# Replacing side chains on a minibinder against a DUF2501 protein

A glutamine lies amid the alanines, valines and methionines of a largely hydrophobic surface on the target, a DUF2501 domain-containing protein. The starting design, a 63-residue minibinder with two helices, laid its second helix across this surface.

Target sequence: MRNLVRVSLTGLFLGANLATAFAQATPEQMEMAYNAARNQLGVLQYCQEKGYTDGGAIDIQTKMIALIPAPADTSKADAAEATGKQGKVSAMGMEQDIATSAKAQNISEEKLCQTMADAVKQAGAQLPQ

Starting binder sequence: EEEERERKRERARRRREKLLEFLEQFIETLSELLGDDGGSLIARVVIQILIIFMYWFLLLSPQ

This is the structural model for those sequences.
């Protein structure tokens, strides 16, 4: 009620500030986004390698990465992708392991992978073609 | 104790579900704010990457 209204107003202000900040993003902020996208690509590859998902989300993620300006030195992005291929969602100093999370939550890795891939597919559907 | 731990786990799960719901609403609001007419494609893509990361991180976080 009151909290829902406050959350909506805060979300709108945060959204406007976030959009403005990304319009004026520094090279460091753009590199962080690029590295996160590369880690996500690796994670999607992990899920496909395990046989839990098809390649549709990988195709979408690859196209999204192509739209982000690559940093001059991509060695951190290459490492981020390699980390993702090990089933680790890792960016901005935070990390979670798919296998560990599945055990802790008593849910299959396959379900987690499919849910994660669906989010990427949903994001791709919202972008102009 | 054990009952208290279960209530904490349940509250954490409900908090996570509310955060995920908030993120979905936030994505929708940003999409409307940026629009096809005025939004930068790069900015929209970067925002989507960050929102996906936050969603995945919350999804994988226990409780």
């Amino acid at each position: 009620m009151r909290n829902l209204v406050r959350v909506s107003l805060t979300g709108l202000f945060l959204g406007a500030n976030l959009a403005t900040a990304f319009a004026q993003a520094t090279p460091e902020q753009m590199e962080m986004a690029y590295n996160a996208a590369r880690n996500q690509l690796g994670v999607l590859q992990y899920c496909q390698e395990k046989g839990y998902t098809d390649g549709g989300a990988i195709d979408i993620q690859t196209k999204m990465i192509a739209l982000i300006p690559a940093p001059a030195d991509t060695s951190k992005a290459d490492a981020a992708e390699a980390t993702g291929k090990q089933g680790k969602v890792s960016a901005m100093g935070m990390e979670q392991d798919i296998a560990t999370s599945a055990k802790a939550q008593n849910i299959s890795e396959e379900k987690l992978c499919q849910t994660m891939a669906d989010a990427v597919k949903q994001a791709g559907a919202q972008l102009p073609q | 104790e054990e009952e208290e731990r279960e209530r904490k786990r349940e509250r954490a799960r409900r908090r996570r579900e509310k955060l995920l719901e908030f993120l979905e609403q936030f994505i929708e609001t940003l999409s409307e704010l940026l629009g096809d007419d005025g939004g930068s494609l790069i900015a929209r893509v970067v925002i989507q990457i960050l929102i996906i990361f936050m969603y995945w991180f919350l999804l994988l976080s226990p409780q």

All structures and binding changes described here were predicted by a computational model, not observed in experiments. Each candidate was made from the best design so far and compared with it. Residues belong to the binder unless identified as the target's.

## Tyr55 to Ile

Tyr55, on the second helix, rested against target Thr115 and Ala119. Its replacement with Ile was predicted to diminish binding. Ile kept only the alanine contact, suggesting that the ring's reach was useful.

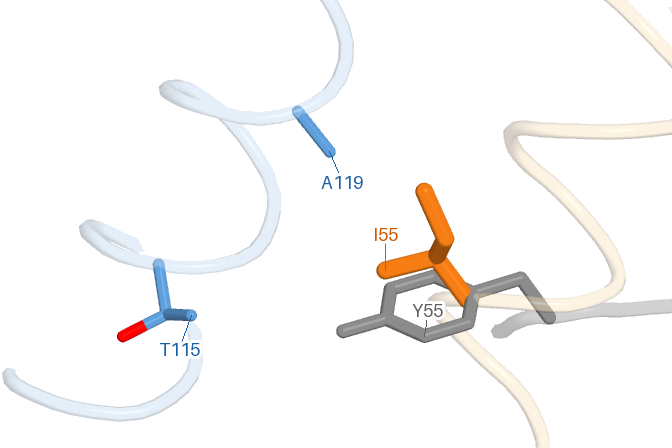
Tyr55 to Ile beside target Thr115 and Ala119, with the old side chain gray, the new one orange and target residues blue. The close-ups each come from a single predicted structure, whose polar contacts are dashed; only those that persist from model to model count as bonds in the text.

## Phe26 to Met, Ile42 to Met and Leu50 to Pro

Phe26, on the first helix, touched target Gly11 and Gly15. On the second, Ile42 met target Pro69, and Leu50 met target Phe22 and Met92. Predicted affinity decreased sharply, and the binder could not be placed reliably. Proline may have disrupted the helix, though its effect was not isolated.

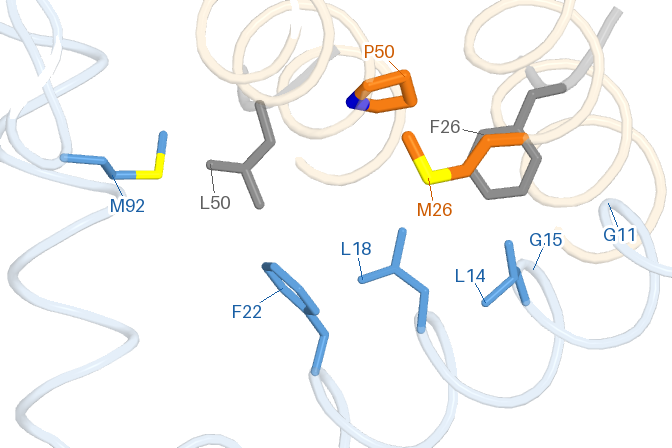
Phe26 to Met and Leu50 to Pro, laid onto the earlier pose near target Gly11, Gly15, Phe22 and Met92.

## Phe53 to Gln

Phe53 lay against target Val89, Ala91, Met92 and Met94. Gln here was predicted to boost binding and was carried forward. It touched target Ala36 and hydrogen-bonded to target Asn39, Gln40 and the Ser90 backbone. Its amide probably satisfied polar groups that a phenyl ring could not.

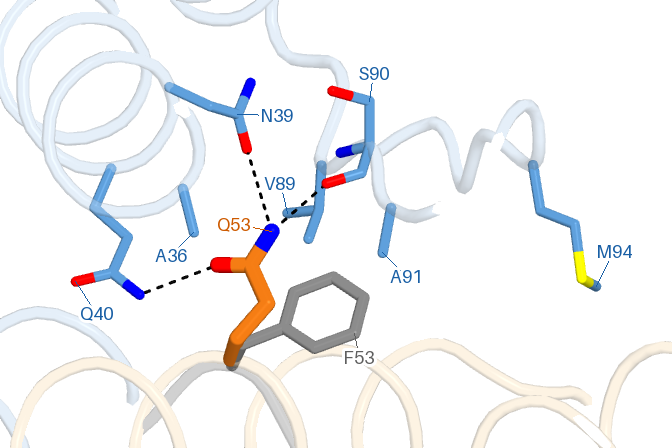
Phe53 to Gln among target Asn39, Gln40, Val89 and Ser90.

## Phe57 to Ile

Phe57 covered target Met94, Glu95 and Gln96, along a strand. Predicted affinity hardly moved with Ile, so Phe stayed. A backbone hydrogen bond to target Gln96 may have offset the lost ring contacts.

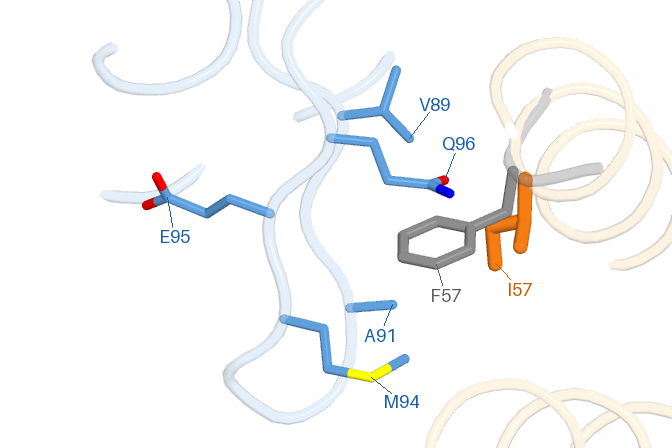
Phe57 to Ile beside target Met94, Glu95 and Gln96.

## Ile42 to Thr

Ile42 leaned on Pro69 in a target loop. The replacement was computed to be neutral and was not kept. Thr hydrogen-bonded to the backbone of target Leu67, apparently an even trade for the hydrophobic contact.

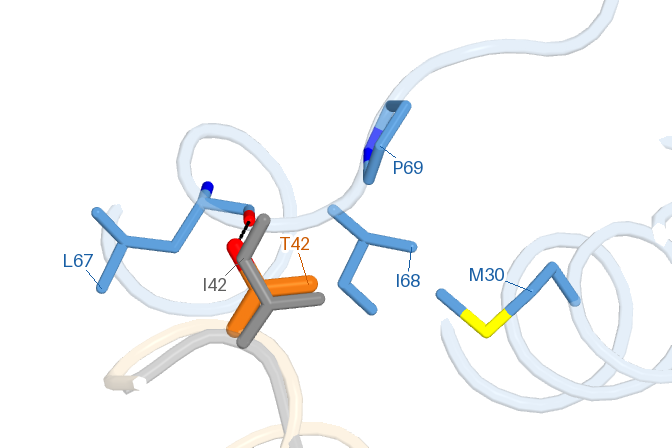
Ile42 to Thr near target Leu67 and Pro69.

## Thr29 to Ile, Phe57 to Ile and Leu60 to Lys

Thr29 grazed target Phe22, and Phe57 covered the target strand. Leu60 sat in a pocket formed by target Val89, Gln96, Ile98, Ser101, Leu112 and Met116. This candidate was computed to be highly unfavorable, and no dependable bound arrangement emerged. Burying lysine's charge in a mostly nonpolar pocket was a plausible cause.

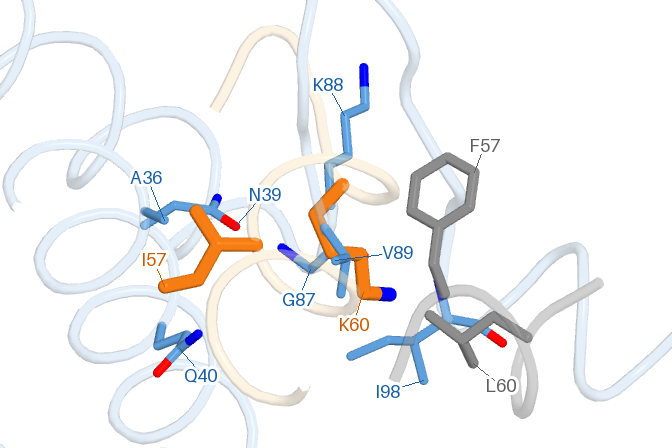
Leu60 to Lys and Phe57 to Ile, laid onto the earlier pose near target Gln40, Val89 and Ile98.

## Arg15 to His, Thr29 to Val and Gln48 to Ser

Arg15 touched target Met94, and Thr29 brushed target Phe22. Gln48 met target Ala123 and hydrogen-bonded to target Gln126. Together, the replacements were predicted to diminish binding. The binder shifted, His and Val found no lasting partners, and Ser scarcely reached the alanine. Shorter side chains may have left these gaps unbridged.

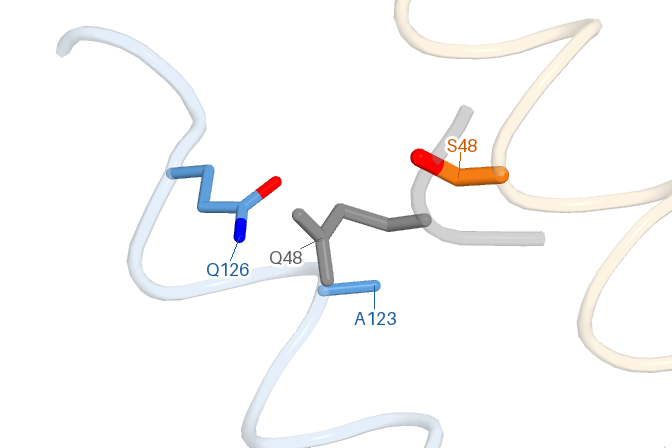
Gln48 to Ser beside target Ala123 and Gln126.

## Leu33 to Trp, Ile42 to Tyr and Leu50 to Gln

The old residues touched target Ala23, Pro69 and Ala33, respectively. Predicted affinity decreased. Tyr retained the proline contact, but Trp33 and Gln50 only skimmed the target. Gln53 also lost its hydrogen bond to target Gln40, so some of the cost may have been indirect.

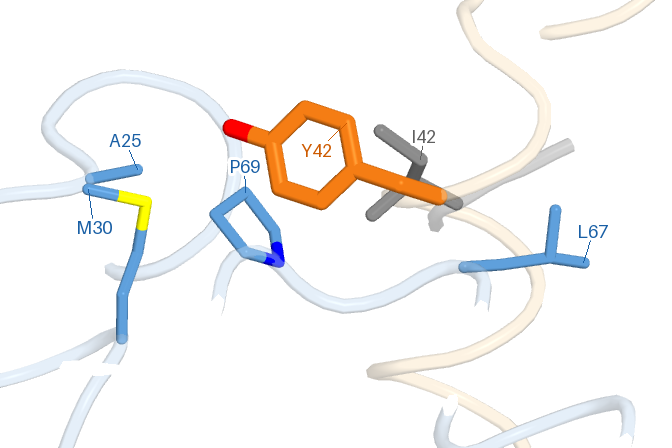
Ile42 to Tyr near target Met30, Leu67 and Pro69.

## Phe26 to Asn, Ile49 to Val and Phe57 to Met

Phe26 now lay on target Gln29 and Met32, Ile49 on target Ala36, Ala37 and Met64, and Phe57 on the strand. Predicted binding was essentially unchanged, and the candidate was set aside. In a shifted pose, Asn had no stable contact and Val lost target Met64, while Met57 spread over target Val89, Ser90, Ala91, Met94 and Gln96. Gains and losses perhaps cancelled.

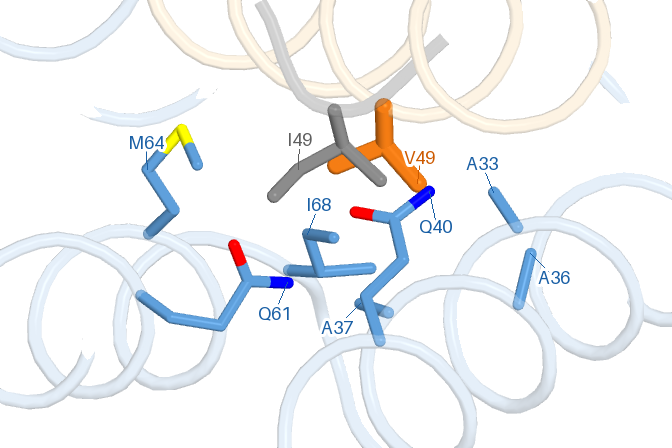
Ile49 to Val among target Ala36, Ala37, Gln40 and Met64.

## Phe22 to Lys, Phe26 to Ile and Leu33 to Met

Along the first helix, Phe22 touched target Met32 and Met92, Phe26 target Gln29 and Met32, and Leu33 target Ala23. The combination was computed to be neutral and was not adopted. Lys, Ile and Met contacted target Met92, Met32 and Gln24, respectively, suggesting a tolerant flank of the interface.

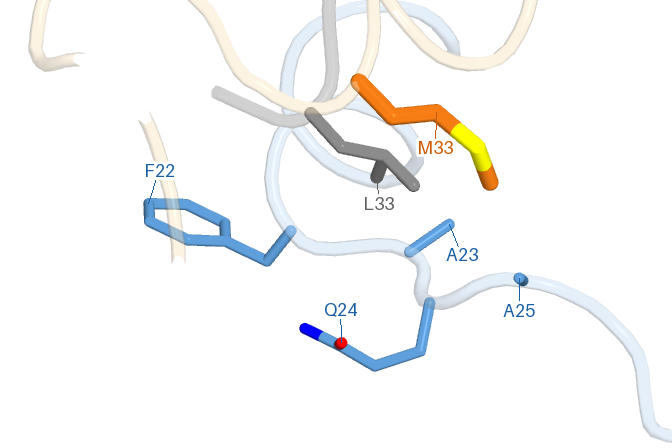
Leu33 to Met near target Ala23 and Gln24.

## Leu41 to Val, Phe57 to Leu and Leu60 to Met

Leu41 touched target Leu67 and Pro128, Phe57 covered the strand, and Leu60 filled its pocket. These replacements were predicted to diminish binding. Val and Met kept the old partners, and Met added more, but Leu57 touched only target Val89. Neighboring Tyr55 and Leu59 lost target Thr115 and Met116, respectively, hinting at a poorer fit of the helix end.

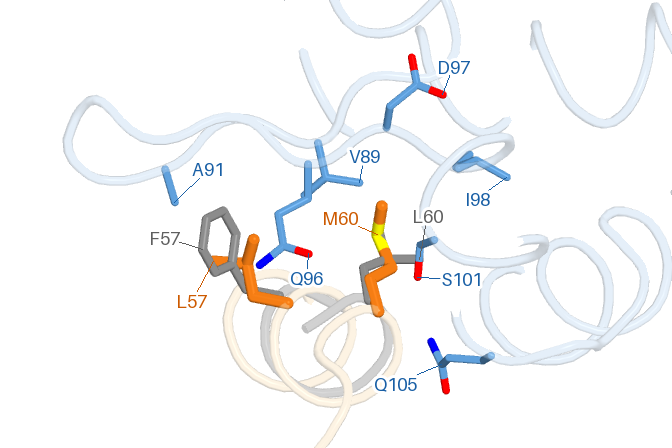
Leu60 to Met and Phe57 to Leu near target Val89, Gln96, Ile98 and Ser101.

## Leu60 to Val

This candidate changed only the leucine in the pocket between the target's strands and helices. Predicted affinity decreased. Val still touched target Val89 and Gln96 but no longer reached target Ile98, Leu112 or Met116. It was probably too short to fill the space.

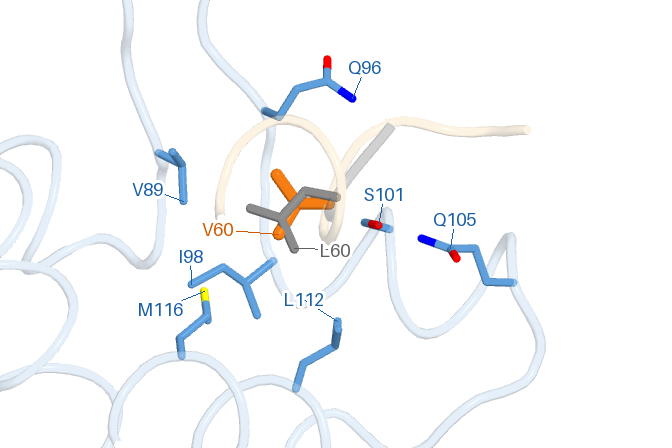
Leu60 to Val among target Val89, Ile98, Leu112 and Met116.

## Glu32 to Phe, Leu33 to Thr and Leu41 to Ile

Glu32 had no regular partner, Leu33 touched target Ala23, and Leu41 met target Leu67 and Pro128. Predicted affinity held level, leaving the best design so far in place. Phe grazed the alanine as Thr let go of it, and Ile preserved the contacts of Leu41, so little seemed to change overall.

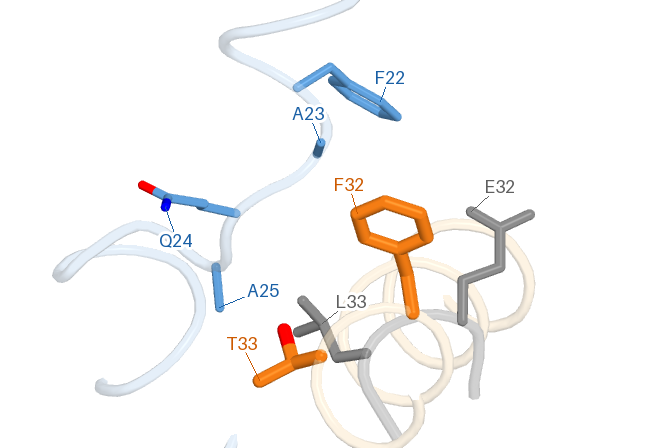
Leu33 to Thr and Glu32 to Phe near target Phe22 and Ala23.

## Leu19 to Val, Phe22 to Lys and Phe57 to Ile

Leu19 touched target Ala91, Met92 and Met94, Phe22 touched target Met32 and Met92, and Phe57 covered the strand. This candidate was predicted to boost binding greatly and became the best design so far.

Val19 and Lys22 stayed on target Met92, Val19 and Ile57 touched target Met94, and Ile57 made a backbone hydrogen bond to target Gln96. Arg16 and Leu23 also gained contacts with these methionines, so the first helix may have settled closer. No single replacement could take the credit: Ile57 alone had been computed to be neutral, as had Lys22 in another combination.

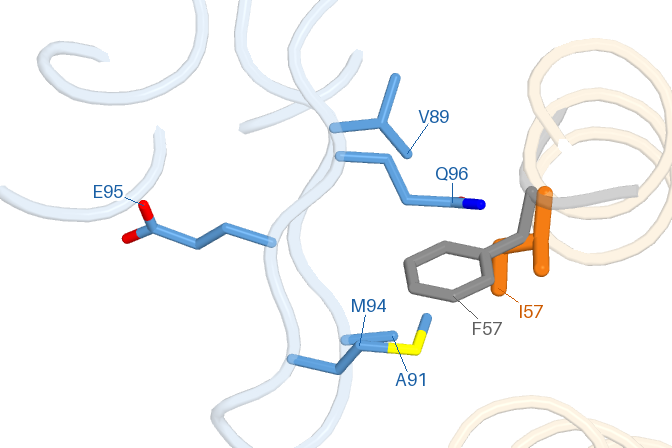
Phe57 to Ile near target Val89, Met94 and Gln96.

## Gln53 to Phe

Gln53 was hydrogen-bonded to target Gln40 and the backbone of target Ser90. Restoring Phe was computed to be unfavorable. The ring lay against target Val89, Ser90 and Ala91 but made neither bond, supporting the inference that this spot preferred a polar partner.

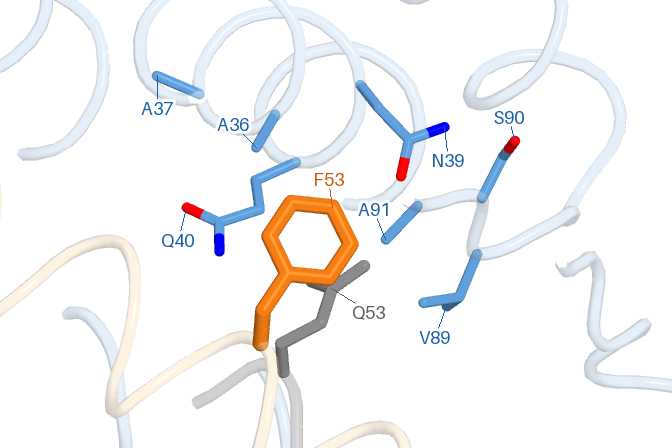
Gln53 to Phe among target Gln40, Val89, Ser90 and Ala91.

## Lys22 to Gln, Leu23 to Val and Val45 to Ala

Lys22 and Leu23 touched target Met92, while Val45 nestled among target Met64, Leu67, Ile68 and Leu127. Predicted affinity decreased steeply. Gln kept its contact, Val23 nearly lost it, and Ala45 reached only target Leu67. An underfilled hydrophobic hollow was a likely contributor.

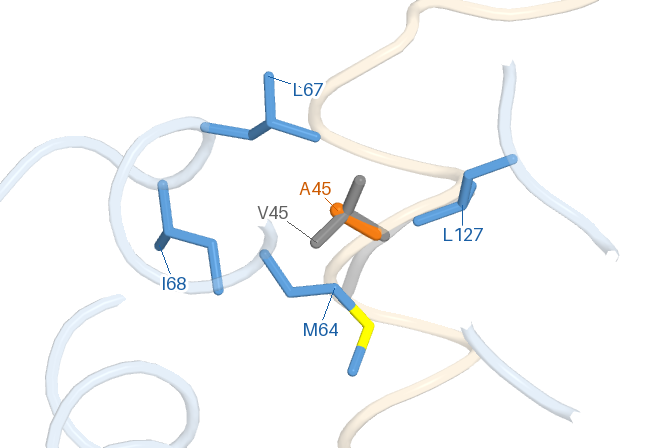
Val45 to Ala among target Met64, Leu67, Ile68 and Leu127.

## Phe26 to Asn, Asp36 to Trp and Ile52 to Asp

Phe26 covered target Ala25, Gln29, Met32 and Ala33, Asp36 had no lasting partner, and Ile52 met target Gln40, Val120 and Ala123. The set was predicted to diminish binding. Trp stayed unengaged, while Asn26 and Asp52 made only glancing contacts. Small polar groups probably suited these largely nonpolar patches poorly.

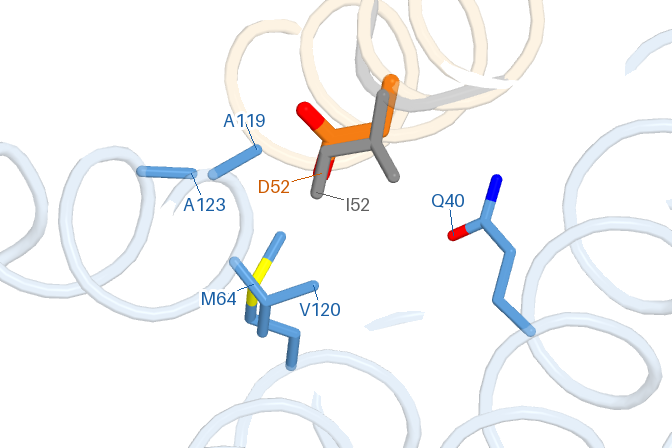
Ile52 to Asp near target Gln40, Val120 and Ala123.

## Arg16 to His, Leu59 to Ile and Leu60 to Phe

Arg16 touched target Met94, Leu59 lay on target Leu112, Thr115 and Met116, and Leu60 occupied its pocket. The result was computed to be strongly unfavorable. His hydrogen-bonded to target Gln96, but Ile57 and Ser61 lost their bonds to it. Ile59 lost target Met116, and Phe stayed in the pocket without the backbone bond to target Ser101. The ring's bulk may have displaced the helix end.

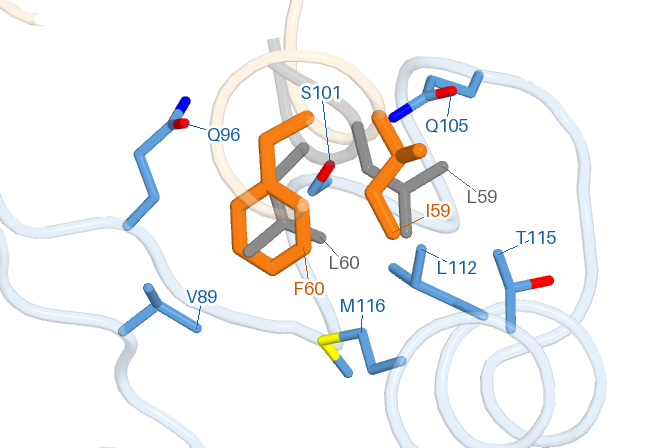
Leu60 to Phe and Leu59 to Ile near target Ser101, Leu112, Thr115 and Met116.

## Arg15 to Phe, Leu41 to Ser and Leu50 to Ile

Arg15 hydrogen-bonded to the backbone of target Gly93 and touched target Met94. Leu41 met target Leu67 and Pro128, and Leu50 grazed target Met32. A large decrease in predicted affinity followed. Ile gained target Ala33, but Phe and Ser hardly engaged the target. Losing arginine's hydrogen bond and leucine's nonpolar surface may both have mattered.

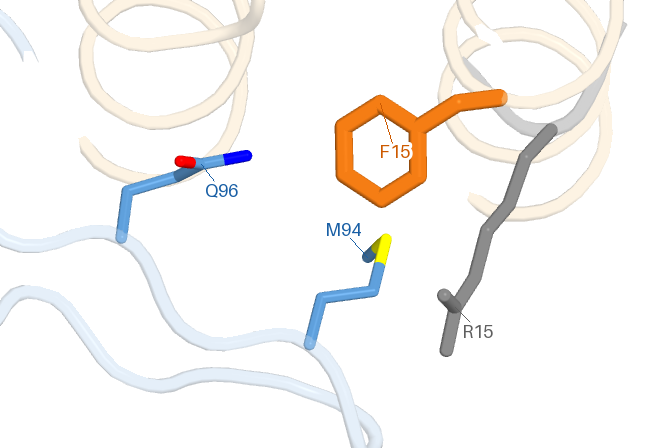
Arg15 to Phe near target Met94 and Gln96, with the old binder laid onto the new pose.

## The resulting design

The best design overall carried Leu19 to Val, Phe22 to Lys, Phe53 to Gln and Phe57 to Ile. Its predicted affinity was far higher than at the start, and its interface was modelled with confidence.

Final binder sequence: EEEERERKRERARRRREKVLEKLEQFIETLSELLGDDGGSLIARVVIQILIIQMYWILLLSPQ

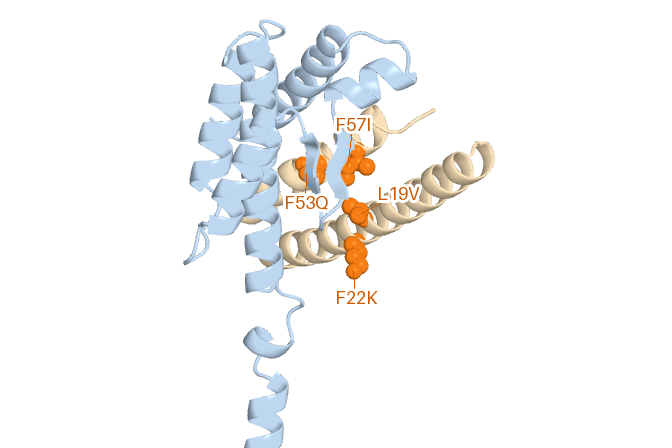
The final complex, with the target pale blue, the binder pale orange and side chains that differ from the start as orange spheres.

## What this target wanted from a binder

The predictions favored a hydrophobic second helix with Gln53 as a polar partner for target Gln40 and the Ser90 backbone. Single replacements supported Gln over Phe at 53, Tyr over Ile at 55 and Leu over Val at 60. Leu41, Val45, Ile49, Ile52, Trp56 and Leu59 supplied much of the remaining nonpolar face, although Trp56 was never varied and the others changed only in combinations. Val19, Lys22 and Ile57 were favored as a group around target Met92 and Met94, where Arg15 also made contact.

With the caution that combined replacements require, the predictions argued against proline within the second helix, charge or extra bulk at 60, small or polar side chains at 41, 45 and 52, and the loss of Arg15.